# Mutating a minibinder against a prolyl 4-hydroxylase domain protein

The target is a prolyl 4-hydroxylase alpha subunit Fe(2+) 2OG dioxygenase domain-containing protein.

Target sequence: MREIKEYEYPFQKDNTELEVEILNATAPVPDSYLERSEHCHIAQWYSYPQKIRKFIEWIEETTDAKVKDLWGVWYRDDGGLKWHTHKGDFRYSFVYYIKVPEGSSSIYFSEDPETTEPTFFHPNQGICVVWDSDFPHSVPPGKHKGRCVLSGNLK

Starting binder: GFEELAEELIERLEAALDEARGDSTSDTVSEEVVEAILAAYRRVIREAGLGDFLKRQPDPIGPMPGVPITVPQMKRNIRLFVINVINDAKAAQ

Modelled complex:
Amino acid sequence: MREIKEYEYPFQKDNTELEVEILNATAPVPDSYLERSEHCHIAQWYSYPQKIRKFIEWIEETTDAKVKDLWGVWYRDDGGLKWHTHKGDFRYSFVYYIKVPEGSSSIYFSEDPETTEPTFFHPNQGICVVWDSDFPHSVPPGKHKGRCVLSGNLK
Amino acid sequence: GFEELAEELIERLEAALDEARGDSTSDTVSEEVVEAILAAYRRVIREAGLGDFLKRQPDPIGPMPGVPITVPQMKRNIRLFVINVINDAKAAQ
């Protein structure tokens, strides 16, 4: 049975600054992601602003794992994310909810979306959800315009 | 001062980006170019006498898998590379 954990980020007062950093670093999703997440802008870093560095230190300590990939996601409209996995040599994946508009969809998990009823978690601002990277997950369409998260993979 | 040094290092890394890209007209930065920039960063910082502060940065980690970084995003990252090292050096005074 898969274990999904929720953690409260102790520095969620930084969320306004985290949102600004994501917005400043976004680009539209490249064509390779059009079918997966055409509704998002992706913020990408190889070197991190201070508030992102602070988040990285916290999640590595909290999960006892190292961040391998990290990116920001800003939703430009109400679309979602289709079912997928983060297959690779990763232990965990995560999402941290920086800004969640009223009416936003939950994240759903299922071993097999066609046959197994999913479990779900509400997108609570200031909460980080961590799961096994190969666990299939999805975010259905919802009231997403302005939704802003950090996501990534740990090893 | 540190401000003048930072601008000099940023200019050197932006020049390295241009050189590594060559004649490319793509809006995105290839993995080969990313590796060249990371190497240039380490070299430029060490030549400036700031090599001790390279270890105080998180390991360079990738962006979202399968989503290439754009040229404007890489230029922002070049500024972050330098600013982060300079701020660590200032804090150590």

All structures and changes in binding described here are predictions, not measurements.

## Round 1

The I69->K, Q73->M, D88->T variant is dropped, with far worse predicted binding. In the starting binder, loop residue I69 rests on target Y46. On helix 4, Q73 hydrogen-bonds to the backbone of target A25 and I42, and D88 forms a salt bridge with target R53. The variant has no reliable pose, and no single mutation can be blamed.

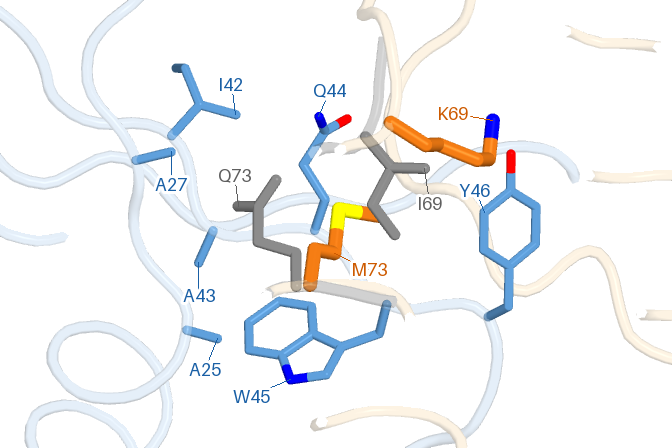
Q73->M and I69->K overlaid on the earlier pose near target A25, I42 and Y46, with old side chains gray, new ones orange and target residues blue. These views use one predicted model apiece and draw its polar contacts as dashes; some don't hold up in repeat predictions, and the text doesn't count them.

## Round 2

N77->H is predicted to reduce target engagement sharply relative to the current lead. From helix 4, N77 hydrogen-bonds to the backbone of target Q44, Y46 and S47. The variant cannot be placed confidently, perhaps because a bulkier ring cannot reproduce the amide's bonding geometry.

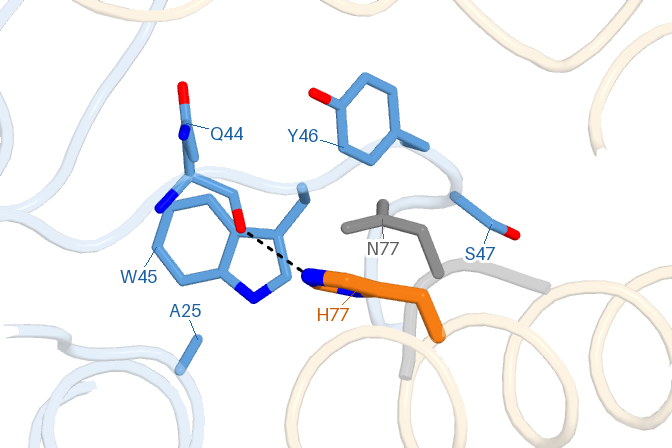
N77->H beside target Q44, W45, Y46 and S47.

## Round 3

Applied to this binder, N84->Y is predicted to be highly detrimental. N84, further along helix 4, hydrogen-bonds to target S47 and the backbone of target Y48. No dependable pose emerges, and tyrosine may be too large for this polar site.

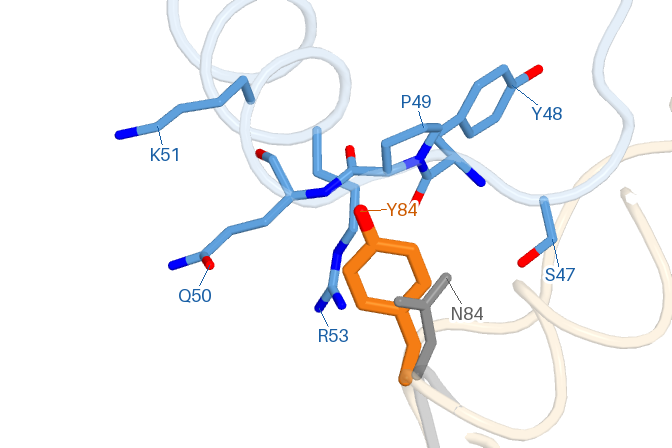
N84->Y overlaid on the earlier pose near target S47, Y48 and R53.

## Round 4

With P65->Y and N84->D, the binder is expected to bind far less tightly. Loop residue P65 originally lies against target D69 and W71, while aspartate at binder position 84 lacks asparagine's hydrogen-bond donor. Either change could explain why the pose becomes uncertain.

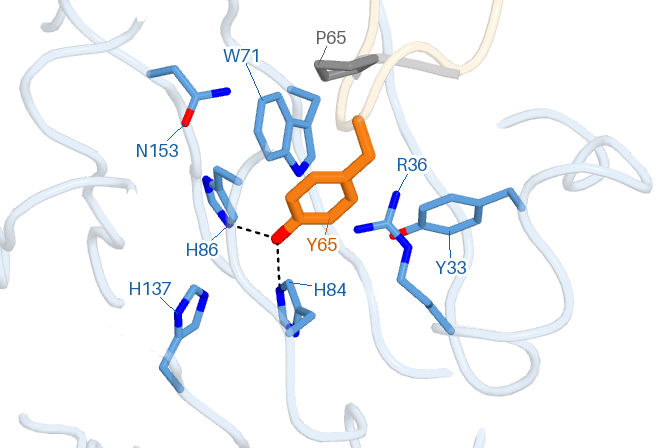
P65->Y with target Y33, R36 and W71.

## Round 5

The F53->L, F81->L variant is predicted to bind better and becomes the current lead. Binder position 53, on helix 3, makes no lasting target contact with either residue. On helix 4, L81 keeps the contact with target S47 but gives up target Y46, which binder L38 now touches. A few other contacts shift, including the loss of binder N77's bond to target S47. Repacking around the smaller side chains may help, but their contributions cannot be separated.

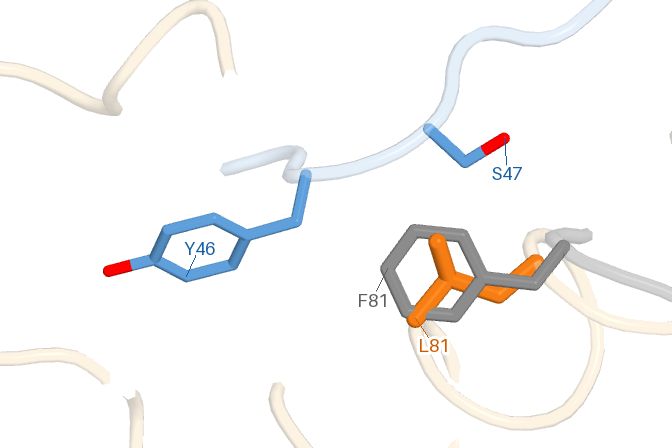
F81->L beside target Y46 and S47.

## Round 6

Together, M64->E and N84->S greatly reduce predicted engagement. Loop residue M64 nestles against target L34, I42 and W71. Glutamate keeps only the last of these, despite adding a salt bridge to target R36 and a hydrogen bond to target W71. Binder S84 loses both of asparagine's hydrogen bonds. The new polar contacts apparently cannot offset the combined losses.

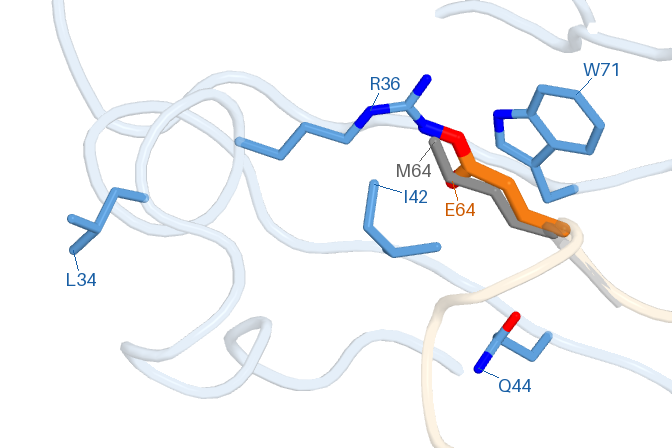
M64->E among target L34, R36, I42 and W71.

## Round 7

Applied to the current lead, I61->H and R76->N are predicted to be detrimental. Loop residue I61 packs against target Y48, V67 and D69, whereas histidine holds no steady contact. On helix 4, the shorter N76 loses arginine's hydrogen bond to the backbone of target N24 and only grazes the surface. Both losses plausibly contribute.

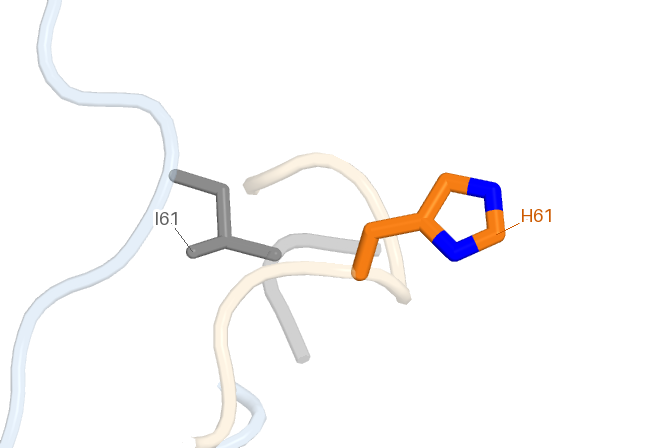
I61->H with the old binder overlaid on the new pose and no target residue near enough to draw.

## Round 8

With G62->H, the binder is expected to bind about as tightly, and the current lead stands. Both residues hydrogen-bond from the loop's backbone to that of target K68 and L70. This pairing needs no side chain, which probably explains the tolerance.

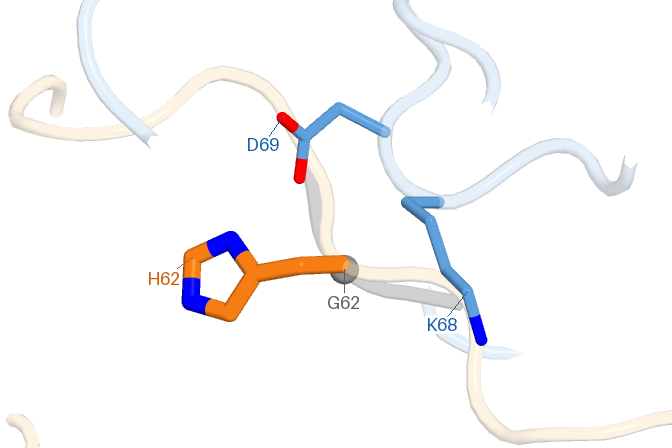
G62->H beside target K68 and D69.

## Round 9

The L80->A variant is set aside, as it is predicted to bind worse. L80, on helix 4, covers target S47 and P49. Alanine gains a backbone hydrogen bond to target S47 but loses that packing, and binder N84 loses its bond to target Y48. Leucine's bulk seems to help seat the helix.

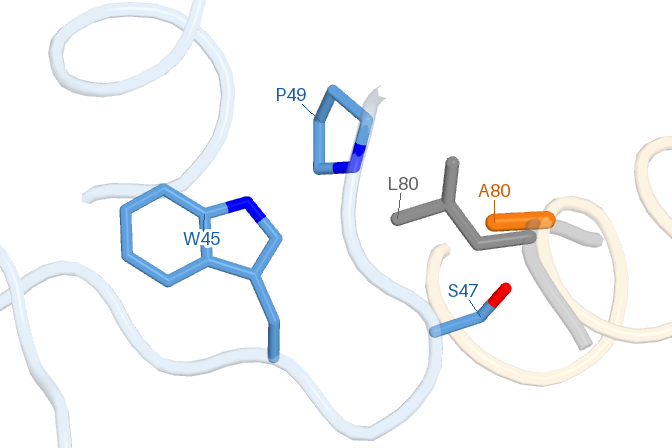
L80->A near target W45, S47 and P49.

## Round 10

The predicted effect of Q57->M and P63->V is reduced engagement. Both lie in the binder's loop. Position 57 loses a marginal contact with target R53, while V63 touches target Q44 and Y46 as proline does. The contacts explain little, though proline may help hold the loop's shape.

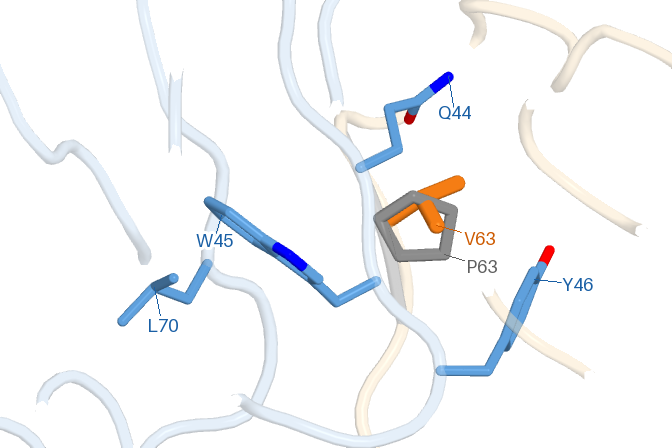
P63->V beside target Q44, Y46 and L70.

## Round 11

Applied alone, I69->E is predicted to be severely detrimental. In the current lead, I69 rests against target Q44 and Y46, and the variant yields no trustworthy pose. Together with the lysine of round 1, this suggests that a charge is a poor substitute for hydrophobic packing here.

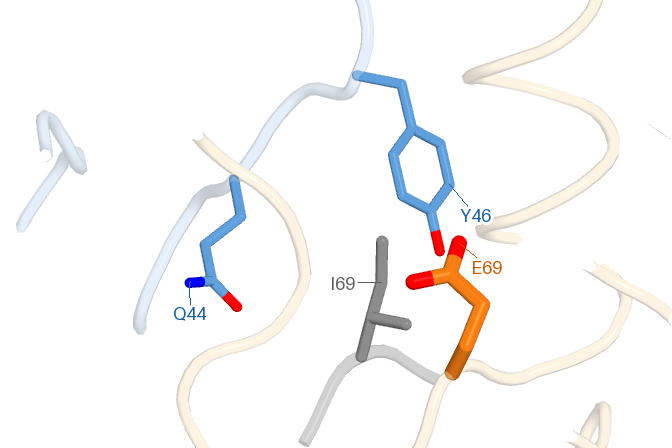
I69->E beside target Q44 and Y46.

## Round 12

With I61->N, M64->N and N77->R, the binder is expected to bind much less tightly. Two hydrophobic loop residues turn polar, and a long cation replaces the amide that bonds to the backbone of target Q44 and Y46. With no credible pose, the damage cannot be apportioned.

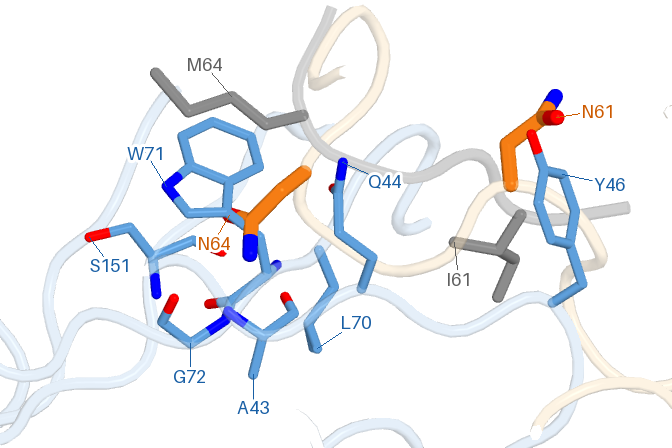
I61->N and M64->N overlaid on the earlier pose near target Q44, Y46, L70 and W71.

## Round 13

The P63->Q, R76->K, D88->E variant is predicted to bind worse and is discarded. Binder Q63 adds hydrogen bonds to target Y46 and L70, K76 retains the bond to target N24, and E88 turns a faint contact with target R53 into a salt bridge. However, binder I61 shifts from target Y48 and D69 toward Y46, and binder V67 loses its backbone bond to target Q44. This rearrangement of the loop may outweigh the gains.

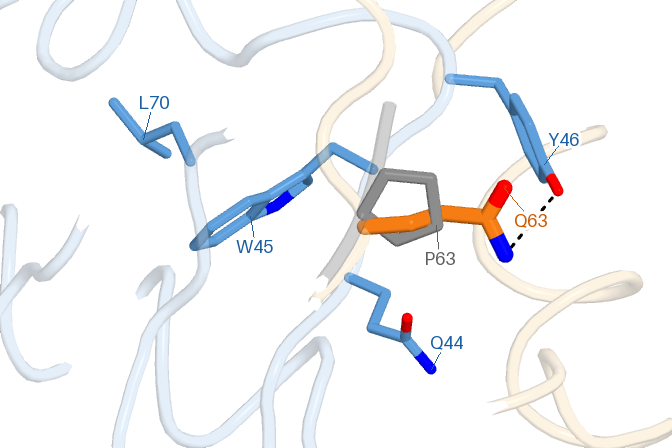
P63->Q beside target Q44, Y46 and L70.

## Round 14

P58->R, G62->H and R76->K improve predicted engagement, and all three pass into the current lead. In the loop, P58 has no stable contact, whereas arginine forms a salt bridge with target E60 and a hydrogen bond to the backbone of target V67. Binder H62 keeps its backbone pairing, and K76 keeps the bond to target N24 with less packing. Since G62->H alone is neutral, arginine is a plausible source of the gain, although it is never tested separately.

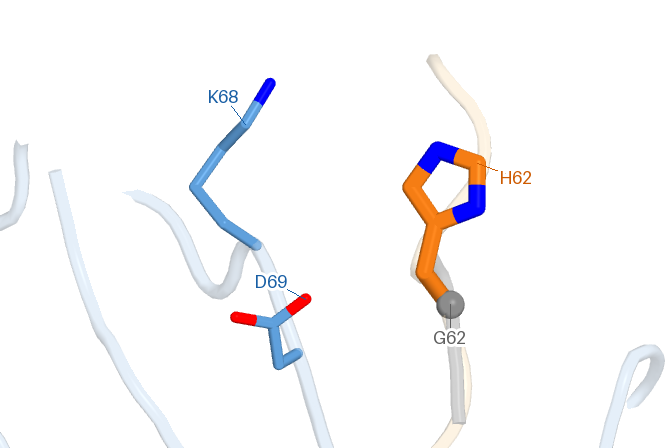
G62->H beside target K68 and D69.

## Round 15

Applied to the current lead, P72->E is predicted to be beneficial and is kept. Neither residue, on helix 4, touches the target consistently, and binder V67 loses a contact with target P30. The contacts do not explain the gain, which might arise from a change in helix conformation or surface charge.

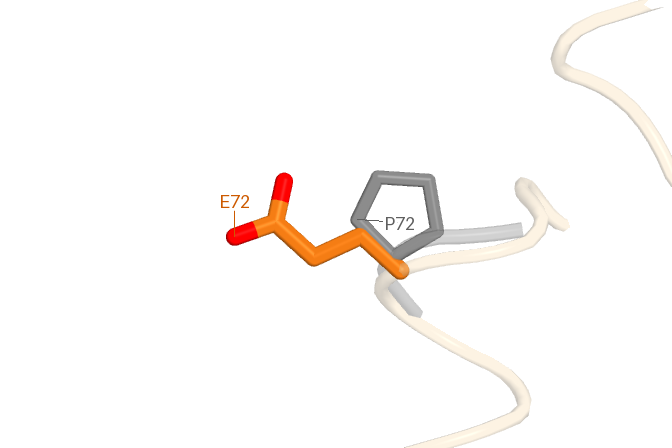
P72->E, with no target residue near enough to draw.

## What the predictions favor

The best design carries F53->L, P58->R, G62->H, P72->E, R76->K and F81->L. It has a confidently modelled interface and is predicted to bind far better than the starting binder.

Final binder: GFEELAEELIERLEAALDEARGDSTSDTVSEEVVEAILAAYRRVIREAGLGDLLKRQRDPIHPMPGVPITVEQMKKNIRLLVINVINDAKAAQ

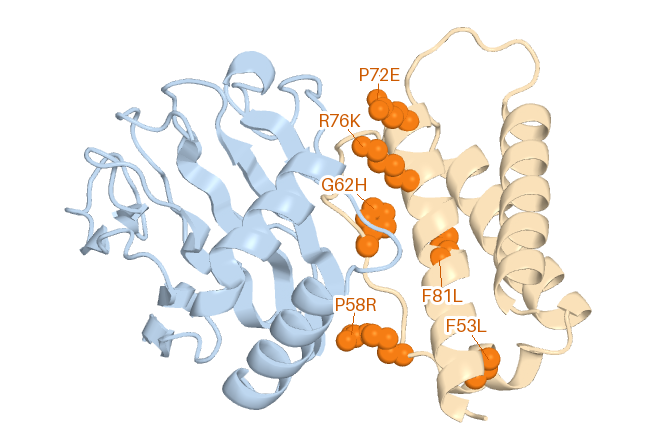
The final complex, with the target pale blue, the binder pale orange and mutated side chains as orange spheres.

The predictions favor a binder that grips target Q44 to P49 with a loop and a helix. On helix 4, the small amides N77 and N84 supply hydrogen bonds to this stretch, and L80 supplies hydrophobic bulk. Binder Q73 and K76 bond to the nearby target backbone, though their individual importance is untested.

The loop appears to need hydrophobic side chains: I69 against target Y46 and, on evidence from combined mutations, I61 against target Y48 and V67, and M64 against target I42 and W71. The best design also keeps binder P63 and P65 and places R58 opposite target E60, while binder position 62 accepts glycine or histidine.

The changes to avoid are bulky rings at binder positions 77 and 84, a shortened side chain at 80, and charged or polar replacements for the loop's hydrophobic residues. Variants that gain a salt bridge while losing established contacts fare worse in these predictions.